A glycine, the one amino acid without a side chain, sits in a short loop between two helices of a DUF433 domain-containing protein from Halobacteria. That loop and the helices around it form the site for an antibody Fv.

Target, possibly one domain of the full protein: MAEIVKTEGVLGGKARLDGRRIAVLDIAERVLDHGRTPEHVVDQLDITLAEVYAALAYYYEHIDEMNAARERRRERDEQLRRESKAPETIEQ

Starting antibody: VH: EVQLVESGAEVKKPGASVKVSCKASGYTFTDYHMHWVRQAPGQRLEWMGWILPIFGFTKYSQKFQDRVTITRDTSASTAYMELSSLRSEDTAIYYCARQSYSRSSSSSGGYVDFIAYWGQGTLVTVSS VL: QSALTQPASVSGSPGQSITISCTGTSSDVGNLNYVSWFQQHPGKAPKLMLYDVSKRPSGVSSRFSGSKSGNTASLTISGLQAEDEADYYCSSYGNNYPGVFGGGTKLTVL

Computed backbone of the complex, before any changes:
């Protein structure tokens, strides 16, 4: 059975597939937010169907943790967008 | 061969609920999103929501989220769509439709998802 | 907000080519990179004709082709035949899958 682990120093301690640098949220967003079939994600990430289902099961059982992780990702993406659009200060 | 067989036509009064079933065969039911799409007479196709049967994850159209419930019975390979507080404008053909995927021509994304297989449709008539 | 715009109707004579357009209304309207096209005859369920802009599923005639330019996807039917008379719908995938269906185009073969 595929396992979900948290390791300090790997993906910032996020819940992930054991033996991979793929977070649960990376799989869950593909399947649940973008509507990709589990087998699509298997082919896309070169993982097993058991690993996709392990991530989805973890997501289902840890909704509060996953919602918090989604919010942190949203906040980081918004900050990166602002920094990317910070004026390239051209005094010319 | 993928087949989706829906339940028979329904006649309902305003204020009632209807529950349409969609029995799937020819594939692993739990692994593919099942969509519900309706079409009122002479109108466009209208997406209502989907279910991913493995754990029953759902996503609903904002228009229908307060009145639609999509469920499944994995042991029967069957999805259900229930629409409550029916009105005359809910008269439509209701389709279940299974998602599929393929490699994309684009090298950057690698894959594409799309609706590939449709049930025969269930006519729901709401009349006073 | 999101909508895909199709002409209400198009017509052509047997043997001609016709094109049906599907246009997004903003930069975030349904991702046209992954547009699908469906054919629907009266009283029948929709049938997938094209996916991923231009790919044909098995059993669909090569007379059906697809393309995309900017925010407009196109379905082209060459060698028009009487049985091509039907309604045609485009659909797209966005981040809120499936994003939208087009309003449909009635094809009449004269």

All structures and effects on binding described here come from a prediction model, and none from the bench. Residues are numbered sequentially along each chain, and antibody residues are marked heavy or light. Each candidate is made from, and compared with, the best design so far, called the parent.

## Candidate 1

Problem: What does heavy p.Asp31Ile, in CDR-H1, do to the starting design?

Solution: It is predicted to be neutral, so the parent stays. Heavy Asp31 hydrogen-bonds to target Tyr53 but lies near the like charge of target Glu39. Isoleucine rests against both, and heavy Tyr32 gains a hydrogen bond to Glu39. These gains plausibly offset the lost bond.

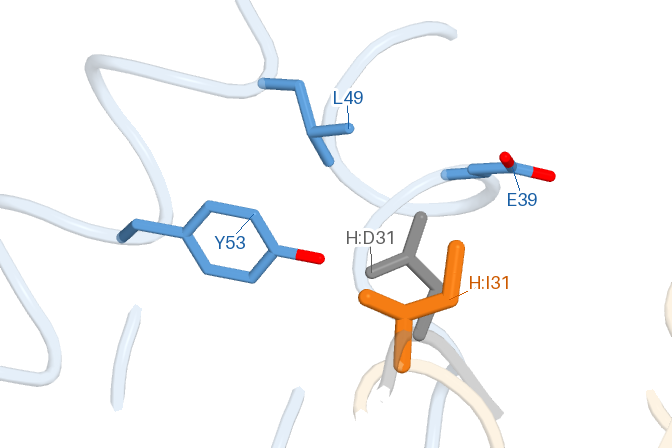
Heavy p.Asp31Ile near target Glu39 and Tyr53, with the old side chain gray, the new one orange and target residues blue. Here and below, any dashes link polar atoms that lie close in one sampled model; only those that persist from model to model count as bonds in the text.

## Candidate 2

Problem: How do two aromatic positions respond to heavy p.Tyr32Trp/p.Tyr101Met?

Solution: Predicted binding is much weaker, and the pair is dropped. In the parent, heavy Tyr32 lies against target Thr37, while heavy Tyr101 in CDR-H3 covers target Thr37, Glu39 and His40 and hydrogen-bonds to Asp43. Methionine lacks the ring and hydroxyl, and tryptophan needs more room. Either could be responsible, since the candidate has no reliable pose to inspect.

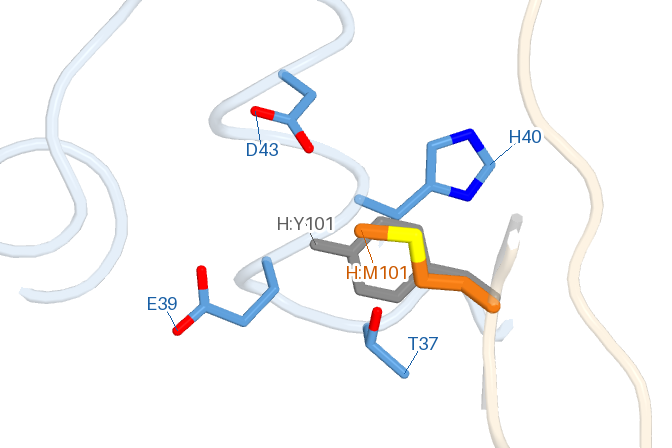
Heavy p.Tyr101Met with target Thr37, Glu39, His40 and Asp43.

## Candidate 3

Problem: What follows from placing two leucines in CDR-H3 with heavy p.Tyr101Leu/p.Asp113Leu?

Solution: The candidate ranks far worse and is discarded. Heavy Asp113 normally sits against target Arg36 and hydrogen-bonds to target His40 and the Thr37 backbone. Leucine's side chain can replace neither these bonds nor the one from heavy Tyr101 to target Asp43. No dependable complex emerges, which suggests that this patch needs polar partners, though the mutations cannot be judged separately.

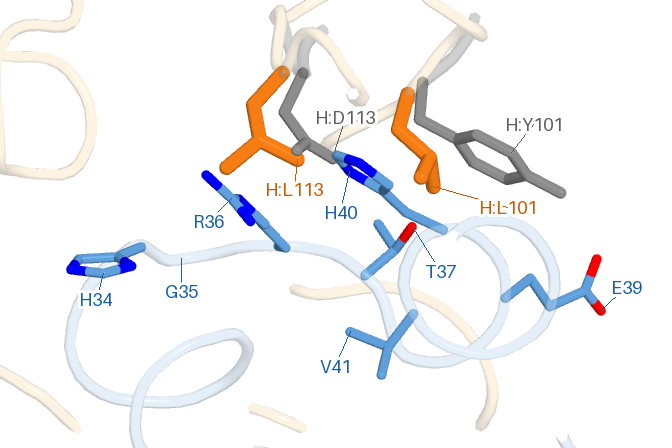
Heavy p.Tyr101Leu/p.Asp113Leu laid onto the parent's pose near target Arg36, Thr37, Glu39 and His40.

## Candidate 4

Problem: What is the effect of adding a small side chain to CDR-H3 with heavy p.Gly109Ser?

Solution: The ranking is essentially unchanged, and glycine stays. Heavy Gly109 only grazes target Gln44, whereas serine settles against it. The added contact is apparently too modest to matter.

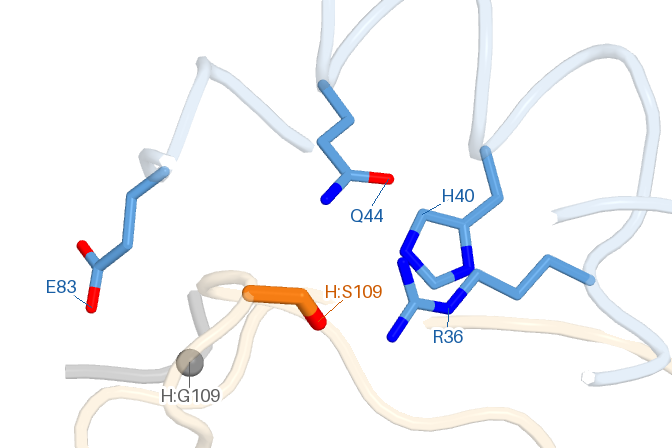
Heavy p.Gly109Ser near target His40 and Gln44, with the old binder laid onto the new pose.

## Candidate 5

Problem: How does light p.Asn95His, in CDR-L3, compare with the parent?

Solution: The predicted effect is negligible, so it is not kept. Light Asn95 leans on target His34, and histidine preserves that contact while adding a hydrogen bond. A new bond need not bring a net gain, perhaps because the same groups could otherwise bond to water.

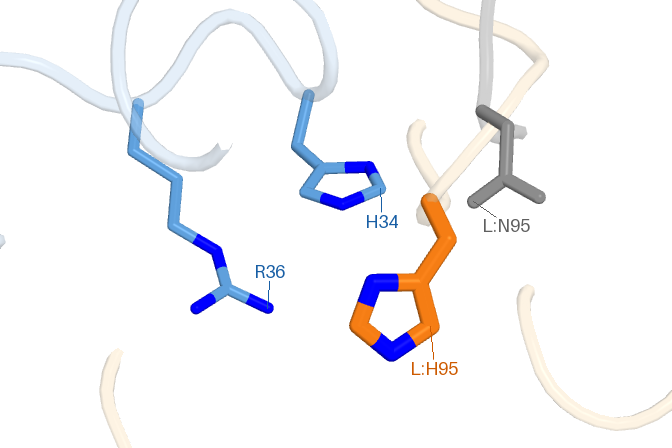
Light p.Asn95His beside target His34 and Arg36.

## Candidate 6

Problem: What happens when heavy p.Phe57Met exchanges a CDR-H2 ring for a flexible side chain?

Solution: The mutation is predicted to stabilize the complex, and this candidate becomes the parent. Heavy Phe57 fits against a hydrophobic patch of target Leu32, Leu56, Tyr59 and Tyr60, and methionine reaches all but Tyr59. Elsewhere, heavy Asp31 no longer sits close to target Glu39, and heavy His33 loses touch with target Arg36. A pliable side chain may let the antibody settle with less charge repulsion, but the contacts do not clearly explain the gain.

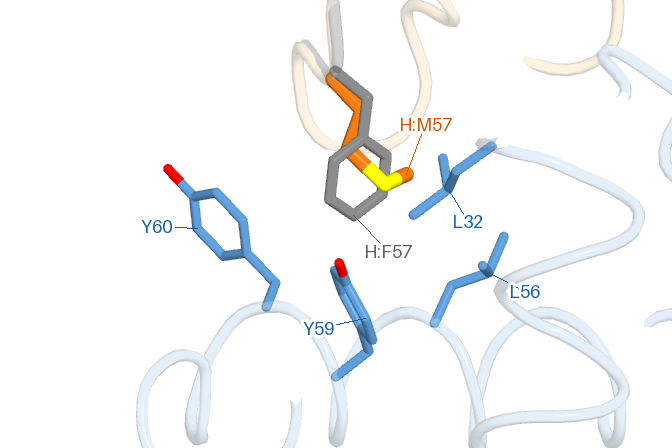
Heavy p.Phe57Met among target Leu32, Leu56, Tyr59 and Tyr60.

## Candidate 7

Problem: Both mutations in heavy p.Ser100Asn/p.Asp113Glu enlarge a polar CDR-H3 residue; what is the result?

Solution: The predicted effect is negative, and the parent stands. Asparagine at heavy 100, like serine, only brushes target Thr37. Glutamate at heavy 113 keeps the hydrogen bonds to target His40 and the Thr37 backbone, but loses the one that aspartate makes to the Thr37 side chain in this parent. Its extra length may fit less well, although the asparagine could also contribute.

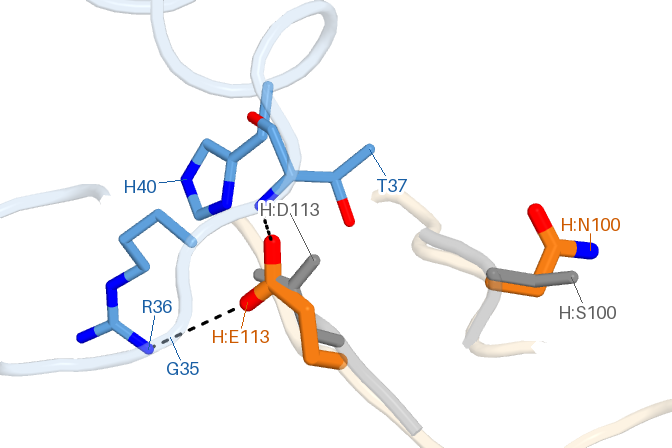
Heavy p.Ser100Asn/p.Asp113Glu near target Arg36, Thr37 and His40.

## Candidate 8

Problem: How does CDR-H3 respond to heavy p.Ser100Asp/p.Gly110Tyr?

Solution: The pair is predicted to be strongly deleterious and is set aside. Heavy Ser100 hardly meets target Thr37, heavy Gly110 has no stable contact, and the candidate cannot be placed with confidence. Lost contacts therefore explain little. Replacing glycine may distort the CDR, or the added negative charge may suit this acidic target poorly.

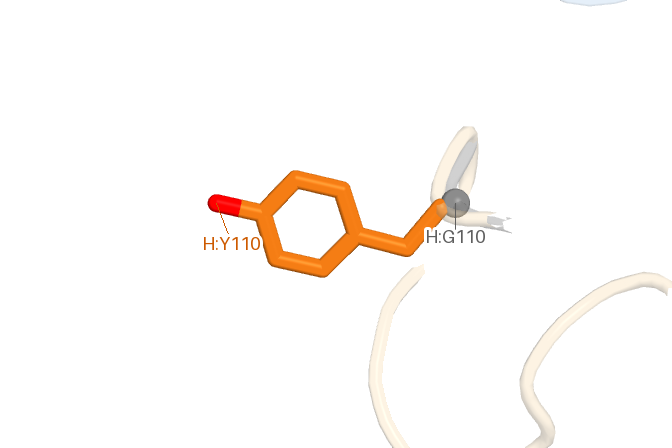
Heavy p.Gly110Tyr, with no target residue near enough to be drawn.

## Candidate 9

Problem: What comes of putting a positive charge into CDR-H3 with heavy p.Tyr111Arg?

Solution: Predicted binding is stronger, making this the new parent. Heavy Tyr111 lies against target His40 and Asp43, and arginine keeps these contacts while extending to Gln44. Heavy Tyr32 also gains a hydrogen bond to target Glu39, and heavy Tyr101 now presses against Asp43. A long cationic side chain plausibly suits this acidic helix face, even though it forms no salt bridge in this model.

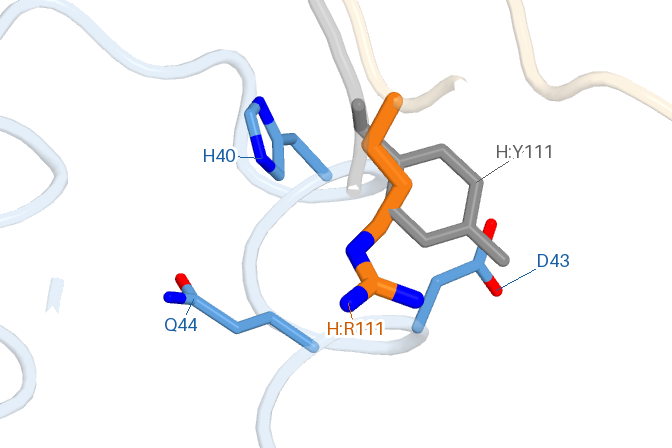
Heavy p.Tyr111Arg against target His40, Asp43 and Gln44.

## Candidate 10

Problem: What does heavy p.Asp31Ile do now that the parent carries heavy Met57 and Arg111?

Solution: This time it ranks worse, and aspartate is retained. Isoleucine still touches target Tyr53 but cannot hydrogen-bond to it. Heavy Tyr32 also loses contact with target Thr37, and heavy Gln99 trades its hydrogen bond to Thr37 for simple packing. In this parent, heavy Asp31 is already clear of target Glu39 and heavy Tyr32 already bonds to it, so the compensation seen in candidate 1 is probably unavailable.

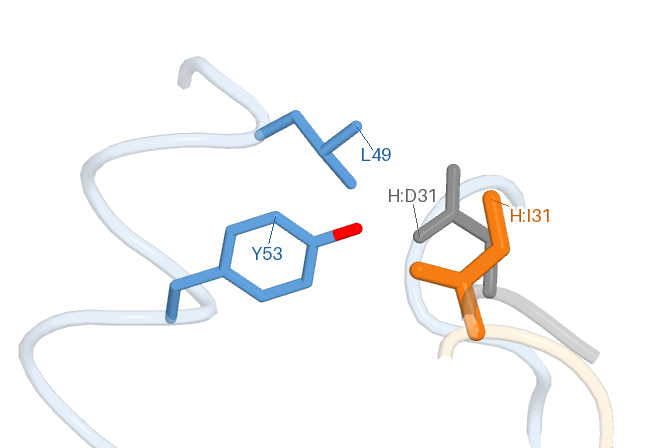
Heavy p.Asp31Ile near target Leu49 and Tyr53.

## Candidate 11

Problem: How does light p.Tyr34Phe/p.Gly94Tyr, spanning CDR-L1 and CDR-L3, fare?

Solution: It is predicted to destabilize the complex severely and is not adopted. Light Tyr34 has no lasting target contact, and light Gly94 just skims target His34. With no trustworthy pose for the candidate, the cause is uncertain. A ring in place of glycine could crowd or reshape CDR-L3, but the missing hydroxyl at light 34 cannot be excluded.

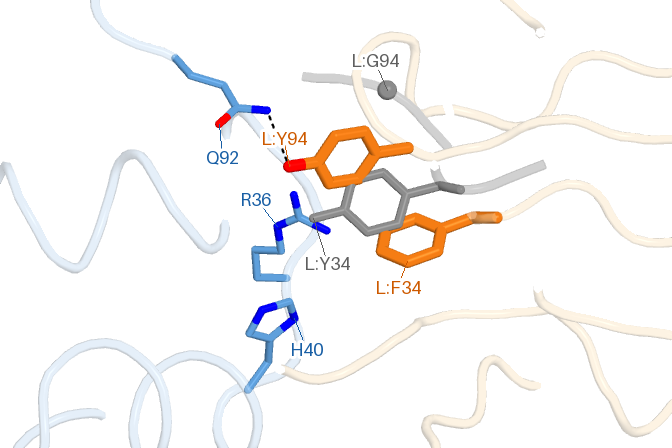
Light p.Tyr34Phe/p.Gly94Tyr near target Arg36 and His40.

## Candidate 12

Problem: What does heavy p.His33Asp, in CDR-H1, do on its own?

Solution: The predicted effect is strongly negative, so histidine remains. Heavy His33 hydrogen-bonds to the backbone of target Val31 and lies against target Gly35, where the absence of a side chain allows a close approach. Aspartate is shorter, has no ring and cannot normally donate a bond to a backbone carbonyl. That mismatch may be why no convincing pose is found.

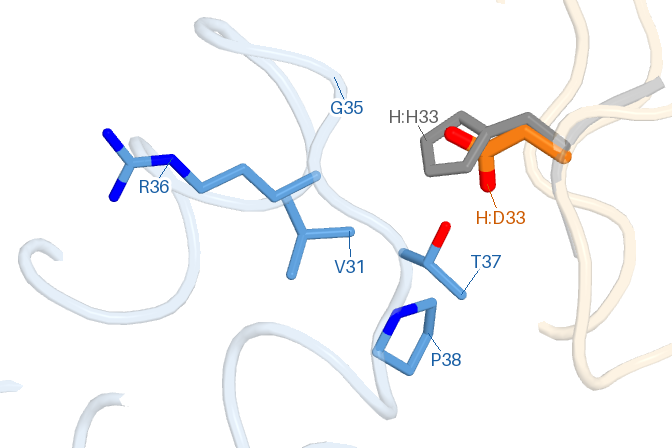
Heavy p.His33Asp laid onto the parent's pose beside target Val31, Gly35 and Arg36.

## Candidate 13

Problem: What follows when light p.Asn95Pro constrains the CDR-L3 backbone?

Solution: The candidate ranks about level with the parent, which stays. Light Asn95 now makes only glancing contact with target Asp33, His34 and Arg36, and proline just grazes His34. Together with candidate 5, this suggests that the position contributes little.

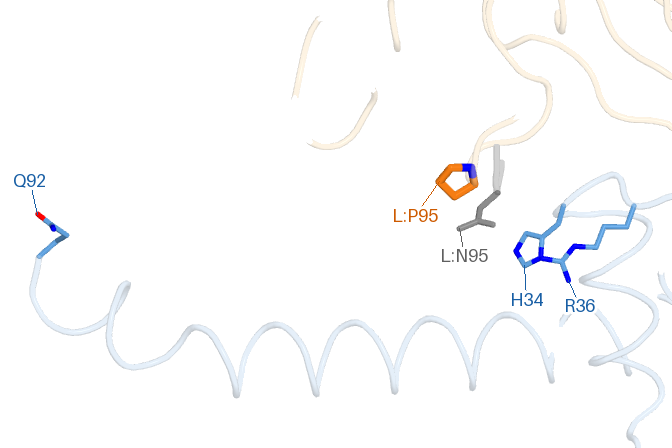
Light p.Asn95Pro near target His34 and Arg36.

## Candidate 14

Problem: What is the outcome of heavy p.His33Lys/p.Ile54Val, in CDR-H1 and CDR-H2?

Solution: Predicted binding is far weaker, and both mutations are dropped. Lysine can donate hydrogen bonds but lacks the flat ring that heavy His33 sets by target Val31 and Gly35. Valine shortens the heavy Ile54 side chain that meets target Tyr53. The pose is unresolved, and candidate 12 makes the loss of histidine the likelier cause without clearing valine.

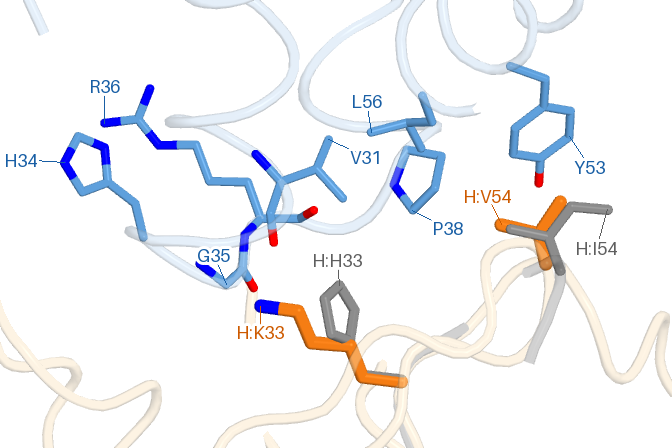
Heavy p.His33Lys/p.Ile54Val laid onto the parent's pose near target Val31, Gly35 and Tyr53.

## Candidate 15

Problem: How does heavy p.Ser100Arg/light p.Tyr93Phe, altering CDR-H3 and CDR-L3, compare?

Solution: The combination is predicted to be neutral and is not carried forward. Heavy Arg100 is as marginal to target Thr37 as serine was, while light Phe93 loses tyrosine's hydrogen bond to the target Gly35 backbone. Heavy Arg111 gains a salt bridge to target Asp43 and heavy Met57 regains contact with target Tyr60, but heavy Tyr32 leaves Thr37 and heavy Gln99 stops bonding to it. Gains and losses may cancel.

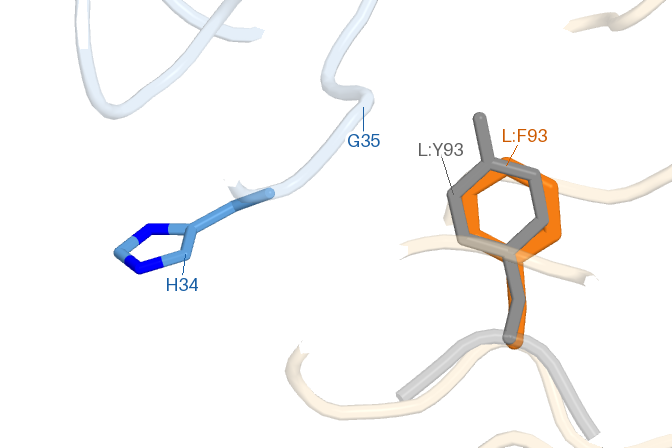
Light p.Tyr93Phe near target His34 and Gly35.

## Candidate 16

Problem: What does an aromatic ring do in CDR-H2 with heavy p.Ile54Tyr?

Solution: Predicted binding is about the same, so isoleucine stays. Either side chain at heavy 54 rests on target Tyr53. The position seems to have room for a ring but offers it no additional partner.

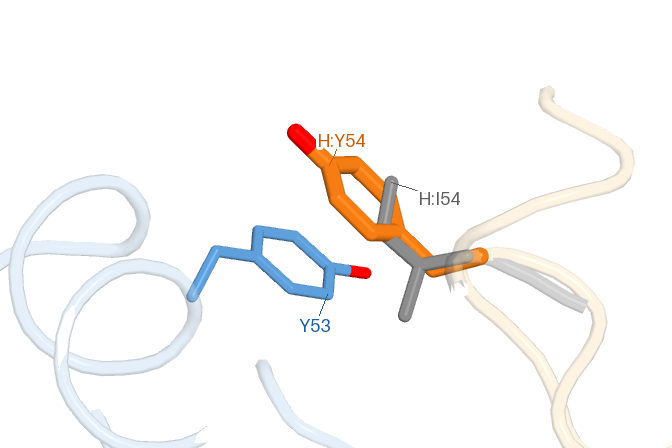
Heavy p.Ile54Tyr against target Tyr53.

## Candidate 17

Problem: What is the effect of light p.Tyr93Phe alone?

Solution: It is predicted to make no appreciable difference, and the parent is kept. Without the hydroxyl, light Phe93 loses the hydrogen bond to the target Gly35 backbone and only skims that residue. This bond appears dispensable, in agreement with candidate 15.

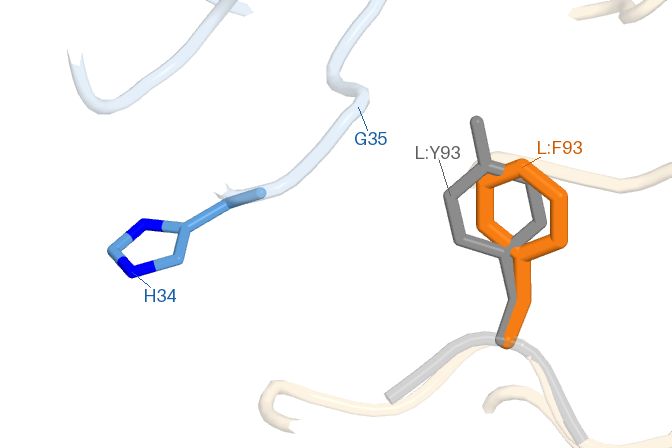
Light p.Tyr93Phe beside target His34 and Gly35.

## Candidate 18

Problem: What happens when heavy p.Met57Phe/light p.Tyr97Phe restores the CDR-H2 ring and removes a CDR-L3 hydroxyl?

Solution: The pair is predicted to be beneficial, and both mutations are kept. Heavy Met57 touches only target Leu32 and Leu56 in this parent, whereas phenylalanine also covers Tyr59 and Tyr60. Light Tyr97 has no consistent contact, but Phe97 lies against target Gly35 and forms a backbone-to-backbone hydrogen bond with target His34.

Light Asn96 also bonds to His34, and heavy Phe55 reaches Tyr60. Meanwhile, heavy His33 loses its Gly35 contact, heavy Tyr32 leaves target Thr37, and heavy Gln99 touches Thr37 without bonding to it. Closer seating of CDR-L3 may help, but neither mutation can take sole credit, especially as methionine ranks better in candidate 6.

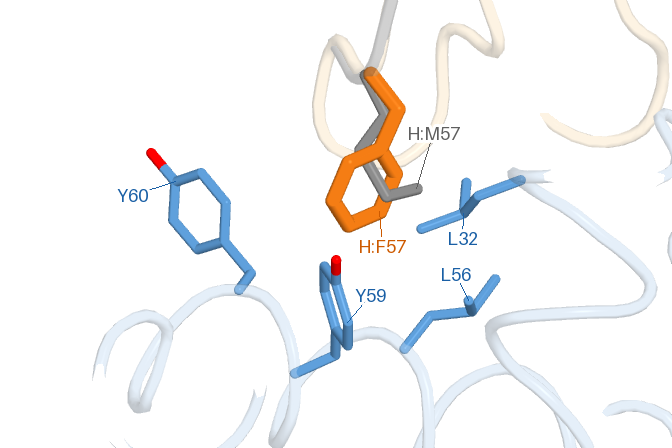
Heavy p.Met57Phe among target Leu32, Leu56, Tyr59 and Tyr60.

## What the target asks of a binder

Candidate 18 is the best design overall, ranking far better than the start with a confidently predicted interface. Because heavy 57 returns to phenylalanine, its net changes are heavy p.Tyr111Arg/light p.Tyr97Phe.

Final antibody: VH: EVQLVESGAEVKKPGASVKVSCKASGYTFTDYHMHWVRQAPGQRLEWMGWILPIFGFTKYSQKFQDRVTITRDTSASTAYMELSSLRSEDTAIYYCARQSYSRSSSSSGGRVDFIAYWGQGTLVTVSS VL: QSALTQPASVSGSPGQSITISCTGTSSDVGNLNYVSWFQQHPGKAPKLMLYDVSKRPSGVSSRFSGSKSGNTASLTISGLQAEDEADYYCSSYGNNFPGVFGGGTKLTVL

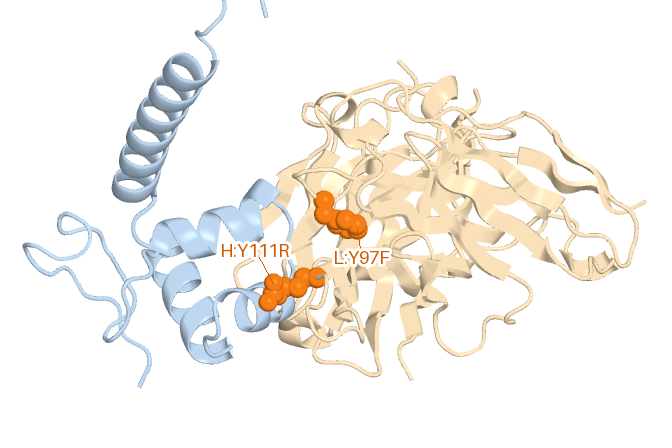
The final complex, with the target pale blue, the antibody pale orange and the side chains that differ from the start as orange spheres.

The predictions favor hydrophobic side chains over target Leu32, Pro38, Tyr53, Leu56, Ala57, Tyr59 and Tyr60, supplied by heavy Trp50, Leu52, Ile54, Phe55 and Phe57. Heavy 54 also accepts tyrosine, and the choice between phenylalanine and methionine at heavy 57 may depend on the rest of the design.

From target Val31 to Thr37, they favor partners for the backbone: heavy His33 for Val31, heavy Lys59 for Asp33, light Phe97 for His34, heavy Gln99 for Gly35 and heavy Asp113 for Thr37. The adjoining helix face suits polar and cationic side chains. Heavy Tyr32 bonds to target Glu39, heavy Asp113 to His40 and heavy Tyr101 to Asp43, while heavy Arg103 forms a salt bridge with Asp43 and heavy Arg111 spans His40, Asp43 and Gln44.

The predictions argue against replacing heavy His33, or removing the bond from heavy Asp31 to target Tyr53 once the nearby repulsion is gone. On evidence from paired mutations only, they also discourage changing heavy Tyr101 or Asp113 and putting bulky residues in place of heavy Gly110 or light Gly94.